The target is anthranilate phosphoribosyltransferase from Anaerolineae, or possibly one domain of it. Its binding site is mostly helical and mixes nonpolar side chains with polar and charged ones.

Target sequence: MTTSVNPTKLHQELLAAGLPVVSVASDGRVDYSRDLTTTEQITAAAVIAAHNTSQSTEEARIAAYFDSGISLQDLVFALWYKIMQGDATNADAIQASMDSINTTIH

Starting binder, a nanobody: EVQLVESGGGLVQPGGSLRLSCAASDYTFSYLLTGWYRQAPGKGREFVAAIIDESNTRYADSVKGRFTISRDNSKNTVYLQMNSLRAEDTAVYYCAALDLRNVGADYWGQGTQVTVSS

A model of the two together, with the target as the first chain:
């Protein structure tokens, strides 16, 4: 996944910032129900920039988890034991590895 | 909180097909490993299939070649296409997920009944 917009997430982020958003397109175009004030324009730009940075960081982190040797099988077993047996041991070990990786990717 | 809602279960004859859906309630969907699990009456639960994205899928040996897991990001939904159904596929099918940003967070649905009967 490249550094791209998550339209549903961005829509919610703009709403939470108090902006009159109607829709967010897959390419990141935002439609508002009215013209934005100058302050609102500044707020919208900051929200969009933070969204793009967050998406890039999350994509890089997930790629790094797999590069580190965490496998789909490891995750499937972790979910299995957590949901079916109430045993979080595998998930906790994976989380510790992920936490370590996250300290190096911003 | 993310909620997972399963649908698409039902009664079908052997050799038939069903498509199960697992819909997520918000944008967290984009970060989920989502899996299907099943439990037949009087038996233990078993893994069926899991997906992160179209390049990262896994199937139980018992369903390979018959079941296909897929996702539609525009609908926040994971599908399980079940073909060539057999009596032994009869079970309650559960959708469950891990958040890849924090695997301490897991979610699961209430289940949907699939019955394969001649």
């Amino acid at each position: 996944m490249t550094t791209s917009v998550n339209p549903t997430k961005l829509h919610q982020e703009l709403l939470a910032a108090g902006l009159p958003v109607v829709s967010v397109a897959s390419d990141g175009r935002v439609d508002y129900s009215r013209d934005l004030t100058t302050t609102e324009q500044i707020t919208a730009a900051a929200v969009i920039a933070a969204h793009n940075t967050s998406q890039s960081t999350e994509e890089a982190r997930i790629a790094a988890y797999f590069d580190s040797g965490i496998s789909l099988q490891d995750l499937v077993f972790a979910l299995w034991y957590k949901i079916m047996q109430g045993d979080a041991t595998n998930a906790d070990a994976i989380q510790a590895s992920m936490d370590s990786i996250n300290t190096t990717i911003h | 909180e993310v909620q997972l809602v399963e649908s698409g279960g039902g009664l079908v004859q052997p050799g038939g097909s069903l498509r199960l859906s697992c819909a997520a309630s918000d944008y967290t969907f984009s970060y989920l490993l989502t899996g299907w699990y099943r439990q037949a009456p009087g038996k233990g639960r078993e893994f069926v299939a899991a997906i992160i994205d179209e390049s990262n899928t896994r199937y139980a040996d018992s369903v390979k070649g018959r079941f296909t897991i897929s996702r539609d990001n525009s609908k926040n939904t994971v599908y399980l296409q079940m073909n060539s159904l057999r009596a032994e596929d009869t079970a309650v099918y559960y959708c469950a997920a891990l958040d890849l940003r924090n695997v301490g967070a897991d979610y699961w649905g209430q289940g949907t009944q699939v019955t394969v009967s001649s």

All structures here are computed, and every effect on binding is a judgment drawn from the predicted interface rather than a measurement. Each step mutates the parent sequence, meaning the best binder so far. Numbering runs sequentially along each chain, without an antibody scheme, and residues belong to the binder unless marked as the target's.

## Step 1

Q: Is the p.Tyr27Glu + p.Val103Ile variant predicted to bind more strongly?

A: No, it appears comparable, so the parent sequence stays. In CDR1, Glu27 still lies against target Thr8 and Lys9 but trades target Gln12 for a backbone hydrogen bond to target Asn6, which loses its bond to binder Ser30. In CDR3, Ile103 keeps valine's contacts and also reaches target Leu75.

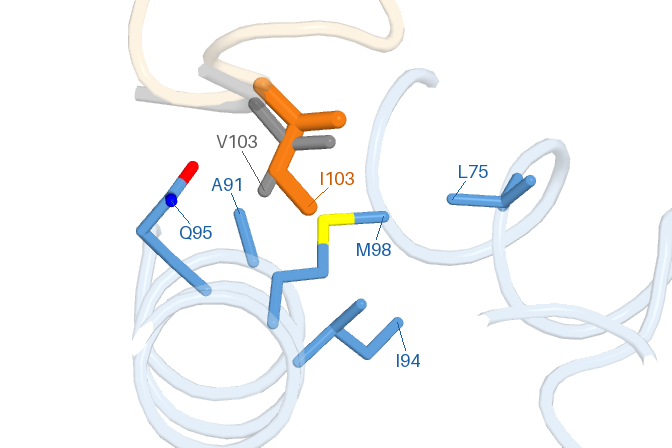
Close-up of p.Val103Ile, with the old side chain gray, the new one orange, and target Leu75, Ile94, Gln95 and Met98 blue. In every panel, a dashed line is a polar contact in that particular model; some don't hold up in repeat predictions, and the text doesn't count them.

## Step 2

Q: Up, down, or flat: predicted binding after p.Tyr31Arg + p.Leu98Lys?

A: Sharply down. Tyr31 in CDR1 hydrogen-bonds to target Lys9, Gln55 and Glu58, while Leu98 in CDR3 rests against target Leu75 and Leu79. The variant cannot be placed reliably. A charge among those leucines is plausibly costly, though either mutation could be responsible.

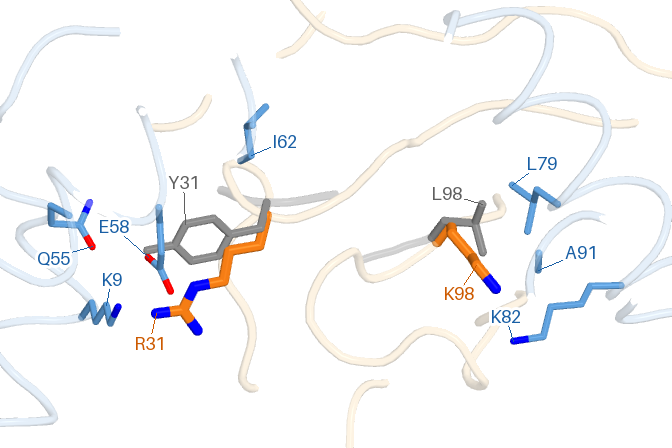
The p.Tyr31Arg + p.Leu98Lys variant overlaid on the parent's pose, with target Lys9, Glu58 and Leu79.

## Step 3

Q: Is p.Leu98Ser expected to compromise recognition of the target?

A: Yes, predicted recognition suffers. The new pose is uncertain, but small, polar serine probably cannot cover target Leu75 and Leu79 as leucine does.

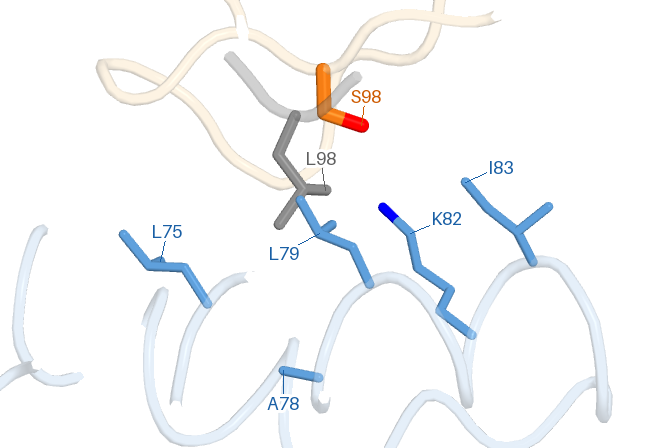
Close-up of p.Leu98Ser with target Leu75 and Leu79.

## Step 4

Q: What is p.Leu33Lys + p.Leu98Phe + p.Asp106Ser likely to do to binding?

A: It is predicted to diminish it greatly. Leu33 in CDR1 touches target Leu72 and Leu75, Leu98 covers target Leu75 and Leu79, and Asp106 in CDR3 forms a salt bridge with target Lys82. With no trustworthy new pose, the added charge, extra bulk and missing carboxylate all remain suspects.

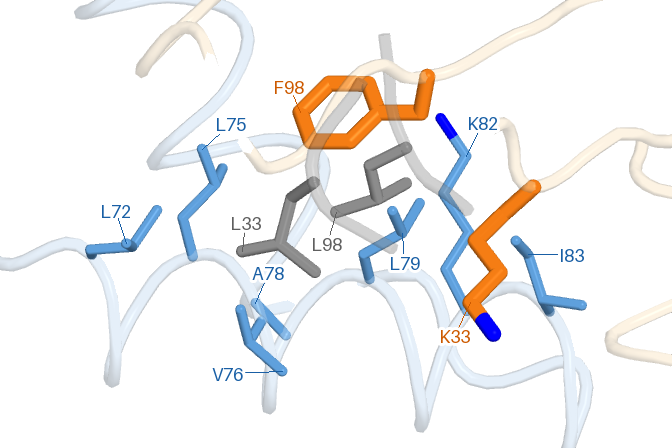
Close-up of p.Leu33Lys + p.Leu98Phe with target Leu72, Leu75 and Leu79.

## Step 5

Q: Is the p.Thr57Asn + p.Asn102Ser variant predicted to bind more strongly?

A: No, it looks much the same and is not kept. Position 57 in CDR2 goes from grazing target Leu72 to grazing target Phe77, and position 102 in CDR3 loses a faint contact with target Gln95. Both seem peripheral, although contacts shift elsewhere.

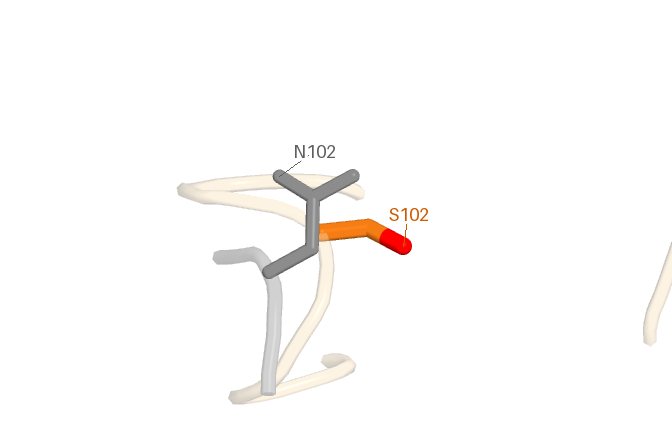
Close-up of p.Asn102Ser, with the old binder overlaid on the new pose and no target residue close enough to draw.

## Step 6

Q: Up, down, or flat: modelled binding after p.Leu33Pro?

A: Far down. Leucine sits against target Leu72 and Leu75, whereas the proline variant finds no dependable placement. Proline restricts the backbone and lacks an amide hydrogen, so it may distort CDR1 as well as remove those contacts.

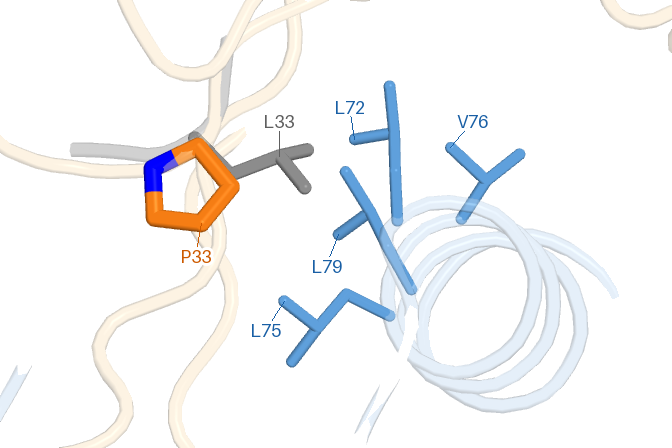
The p.Leu33Pro variant overlaid on the parent's pose, with target Leu72 and Leu75.

## Step 7

Q: Is p.Gly104Thr expected to compromise recognition of the target?

A: No, predicted recognition improves, and this becomes the parent sequence. Thr104 in CDR3 preserves glycine's backbone hydrogen bond to target Lys82 and adds packing against target Gln95. The gain probably reflects that extra surface, and perhaps a less flexible loop.

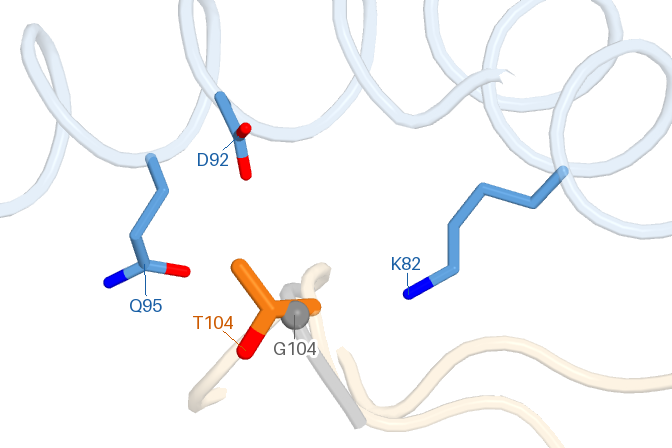
Close-up of p.Gly104Thr with target Lys82, Asp92 and Gln95.

## Step 8

Q: What is p.Tyr27Asn + p.Leu98Gln + p.Leu100Met likely to do to binding?

A: It is predicted to weaken it. Asn27 gains hydrogen bonds to target Asn6 and Gln12 but leaves target Lys9. Gln98 retains target Leu79 but releases target Leu75, which position 100 in CDR3 also abandons for target Ile62. Uncovering that nonpolar leucine may outweigh the polar gains.

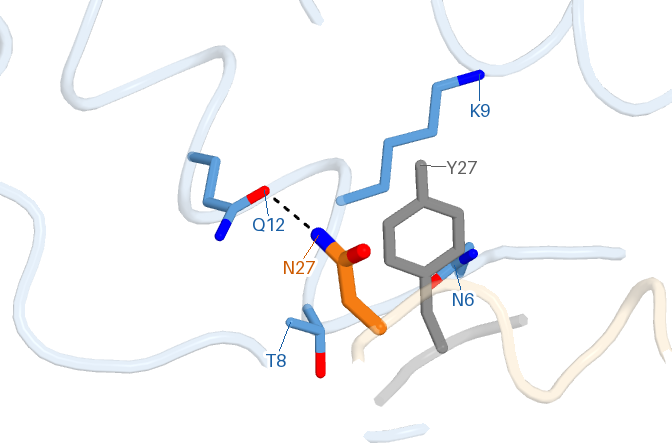
Close-up of p.Tyr27Asn with target Asn6, Thr8, Lys9 and Gln12.

## Step 9

Q: Is the p.Ala96Trp + p.Ala97Ile variant predicted to bind more strongly?

A: No, it is expected to bind far more weakly. At the base of CDR3, Ala96 fits against target Leu79 and Ile83, and Ala97 just brushes target Leu79. The larger replacements may crowd the interface or disturb the fold, but their placement is too uncertain to tell.

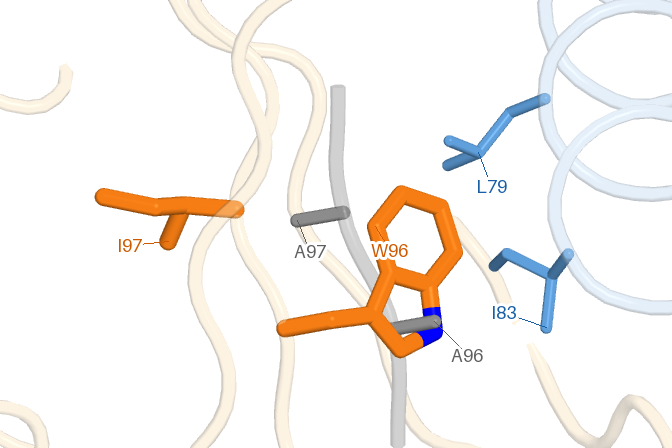
Close-up of p.Ala96Trp + p.Ala97Ile with target Leu79 and Ile83.

## Step 10

Q: Up, down, or flat: predicted binding after p.Leu98Trp + p.Thr104Ser + p.Asp106Glu?

A: Down. No reliable pose emerges, so the parent's contacts offer the only clues. Tryptophan may be too large beside target Leu75 and Leu79, serine offers target Gln95 less surface, and the longer glutamate may misalign the salt bridge to target Lys82.

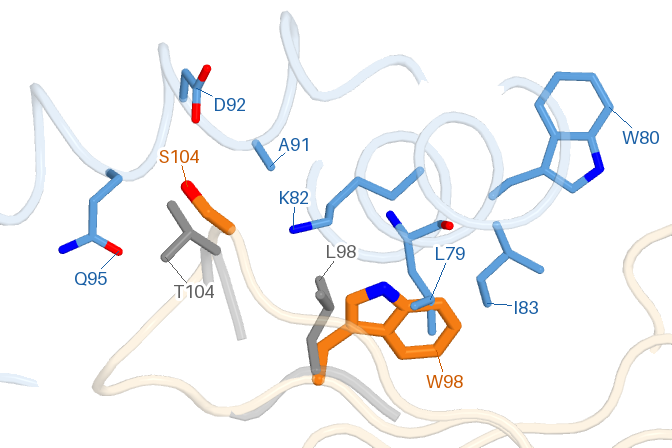
The p.Leu98Trp + p.Thr104Ser mutations overlaid on the parent's pose, with target Leu79, Lys82 and Gln95.

## Step 11

Q: Is p.Tyr31Glu + p.Leu33Gly expected to compromise recognition of the target?

A: Yes, predicted recognition is severely compromised. Glutamate could repel target Glu58, to which Tyr31 hydrogen-bonds, and glycine has no side chain to cover target Leu72 and Leu75. Both are inferences, since the variant has no settled pose.

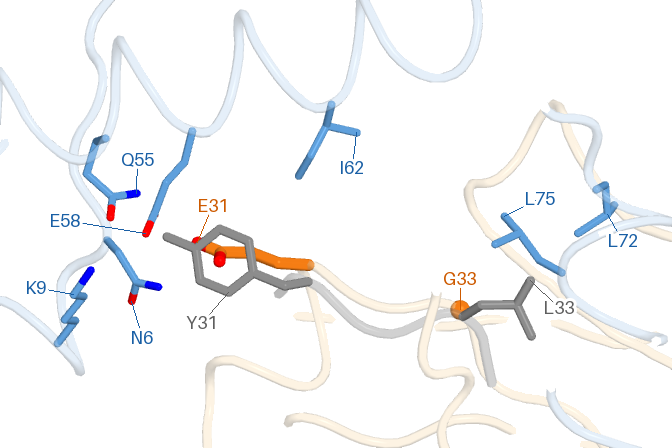
The p.Tyr31Glu + p.Leu33Gly variant overlaid on the parent's pose, with target Glu58, Leu72 and Leu75.

## Step 12

Q: What is p.Leu33Gln + p.Ile52Leu likely to do to binding?

A: It is predicted to enhance it, and both mutations join the parent sequence. Although polar, Gln33 keeps contact with target Leu72 and Leu75, perhaps through its methylene groups. Leu52 in CDR2 holds target Phe66 but lets go of target Leu72. Elsewhere, gains include a hydrogen bond from Arg58 to target Gln73 and contact between Leu100 and target Phe66, while some framework packing is lost. The benefit may come from this resettling, and neither mutation can be credited alone.

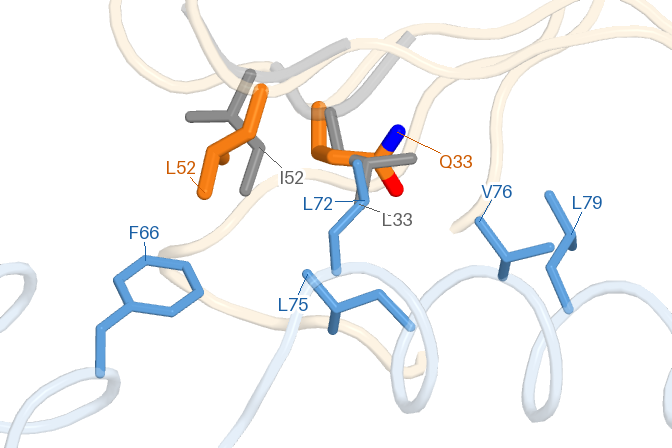
Close-up of p.Leu33Gln + p.Ile52Leu with target Phe66, Leu72 and Leu75.

## Step 13

Q: Is the p.Tyr31His + p.Asp106His variant predicted to bind more strongly?

A: No, modelled binding is far weaker. The binder docks differently: position 31 leaves target Gln55 and Glu58 for target Gln41, and position 106 exchanges its salt bridge with target Lys82 for contact with target Ile83 and Met84. The original polar contacts may help orient the binder.

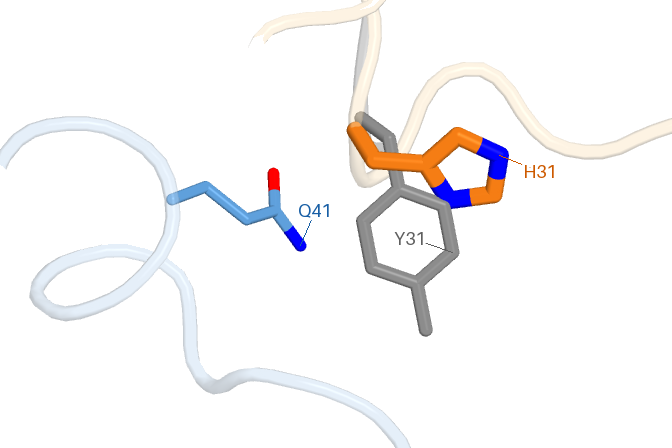
Close-up of p.Tyr31His and target Gln41, with the old binder overlaid on the new pose.

## Step 14

Q: Up, down, or flat: computed binding after p.Tyr27Trp?

A: Flat, so tyrosine stays. Tryptophan meets the same target residues, Asn6, Thr8, Lys9 and Gln12, now hydrogen-bonding to the last. The larger ring seems to add little.

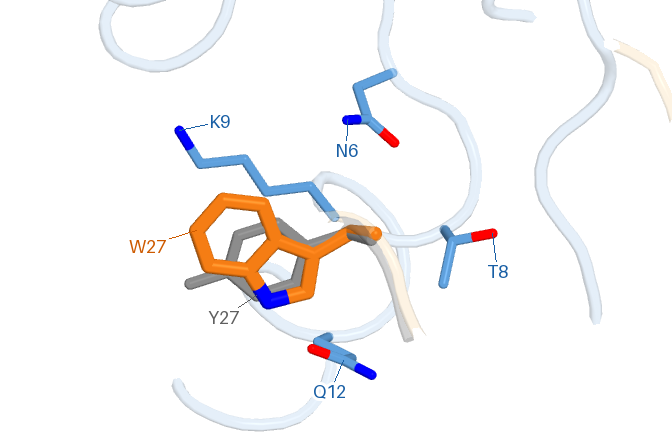
Close-up of p.Tyr27Trp with target Asn6, Thr8, Lys9 and Gln12.

## Step 15

Q: Is p.Tyr27Leu + p.Arg101Leu expected to compromise recognition of the target?

A: No, predicted recognition is about the same, and the parent sequence stands. Leu27 gives up target Lys9 and Gln12, while neighbouring Thr28 picks up target Asn6, Thr8 and Lys9. In CDR3, Leu101 keeps arginine's contact with target Glu58 and adds target Ile62, but Tyr31 loses its hydrogen bond to target Gln55. Gains and losses may cancel.

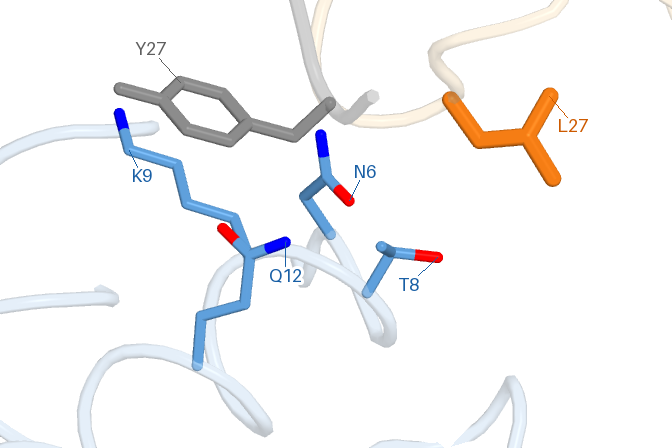
Close-up of p.Tyr27Leu with target Asn6, Thr8, Lys9 and Gln12.

## Step 16

Q: What is p.Leu52Phe + p.Asn56Ser + p.Asn102Leu likely to do to binding?

A: It is predicted to reduce it sharply. Leu52 leans on target Phe66, whereas Asn56 in CDR2 and Asn102 only skim target Leu72 and Gln95, respectively. Crowding by Phe52 is plausible, but the pose is unresolved and the mutations cannot be separated.

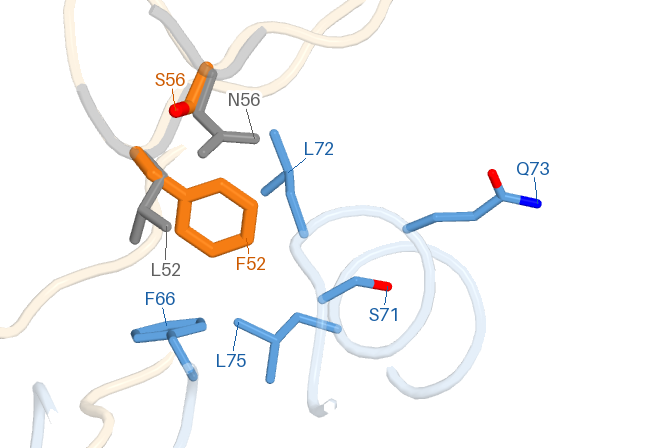
The p.Leu52Phe + p.Asn56Ser mutations overlaid on the parent's pose, with target Phe66 and Leu72.

## Step 17

Q: Is the p.Thr28Ala + p.Tyr31Lys + p.Arg101Leu variant predicted to bind more strongly?

A: Yes, modelled binding strengthens, and all three enter the parent sequence. Lys31 keeps the hydrogen bond to target Gln55, forms a salt bridge with target Glu58 and touches target Ile62. Leu101 again adds target Ile62, while position 28 has no lasting contact before or after. Charge pairing may explain the gain, possibly helped by removing the nearby arginine, but no variant isolates it.

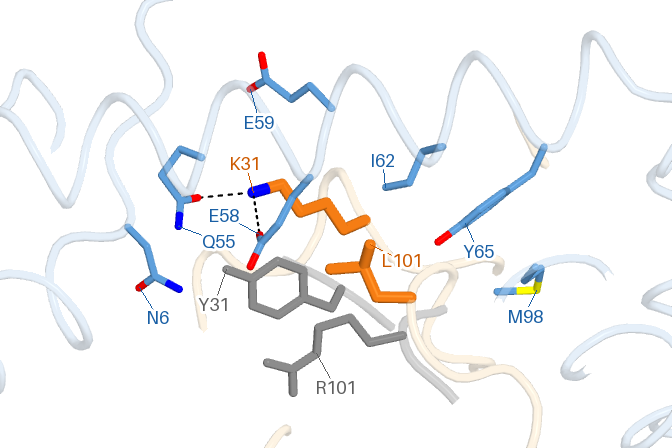
Close-up of p.Tyr31Lys + p.Arg101Leu with target Gln55, Glu58 and Ile62.

## Step 18

Q: Up, down, or flat: predicted binding after p.Leu100Asn?

A: Steeply down, so leucine stays. Leu100 nestles against target Ile62 and Phe66. The variant lacks a convincing pose, but asparagine is similar in size, which suggests that its polar amide suits this nonpolar patch poorly.

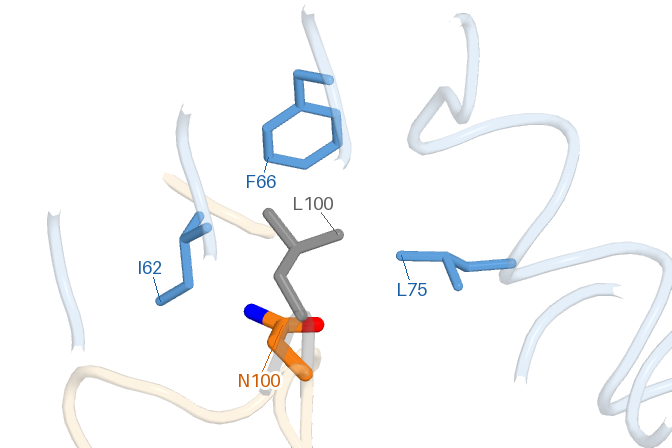
Close-up of p.Leu100Asn with target Ile62, Phe66 and Leu75.

## The resulting design

The best design comes from step 17 and carries p.Thr28Ala + p.Tyr31Lys + p.Leu33Gln + p.Ile52Leu + p.Arg101Leu + p.Gly104Thr. Its interface is confidently modelled, and its predicted binding is far better than the starting binder's.

Final sequence: EVQLVESGGGLVQPGGSLRLSCAASDYAFSKLQTGWYRQAPGKGREFVAAILDESNTRYADSVKGRFTISRDNSKNTVYLQMNSLRAEDTAVYYCAALDLLNVTADYWGQGTQVTVSS

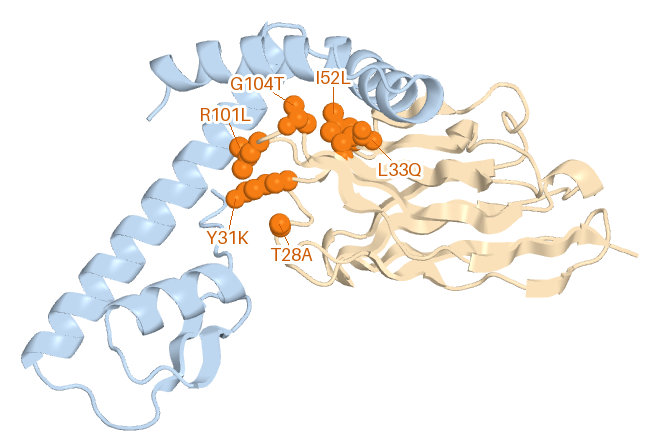
The whole final complex, with the target pale blue, the binder pale orange and side chains that differ from the start as orange spheres.

The predictions favor medium-sized aliphatic side chains over the target's nonpolar helical surface: Leu98 on target Leu75 and Leu79, and Leu100 on target Ile62 and Phe66, have the clearest support. Leu52, Leu101 and Val103 extend that cover, alongside framework Tyr37, Phe47 and Trp108. Position 33 accepts leucine or glutamine, and threonine is preferred to glycine at 104. The favored design also pairs Lys31 with target Glu58 and Asp106 with target Lys82, while position 27 seems tolerant.

The predictions argue against small polar residues at 98 or 100 and proline at 33. Less certainly, because the mutations come in combinations, they also disfavor bulky rings at 52, 96 or 98, lysine or glycine at 33, an acid at 31, and losing the acid at 106.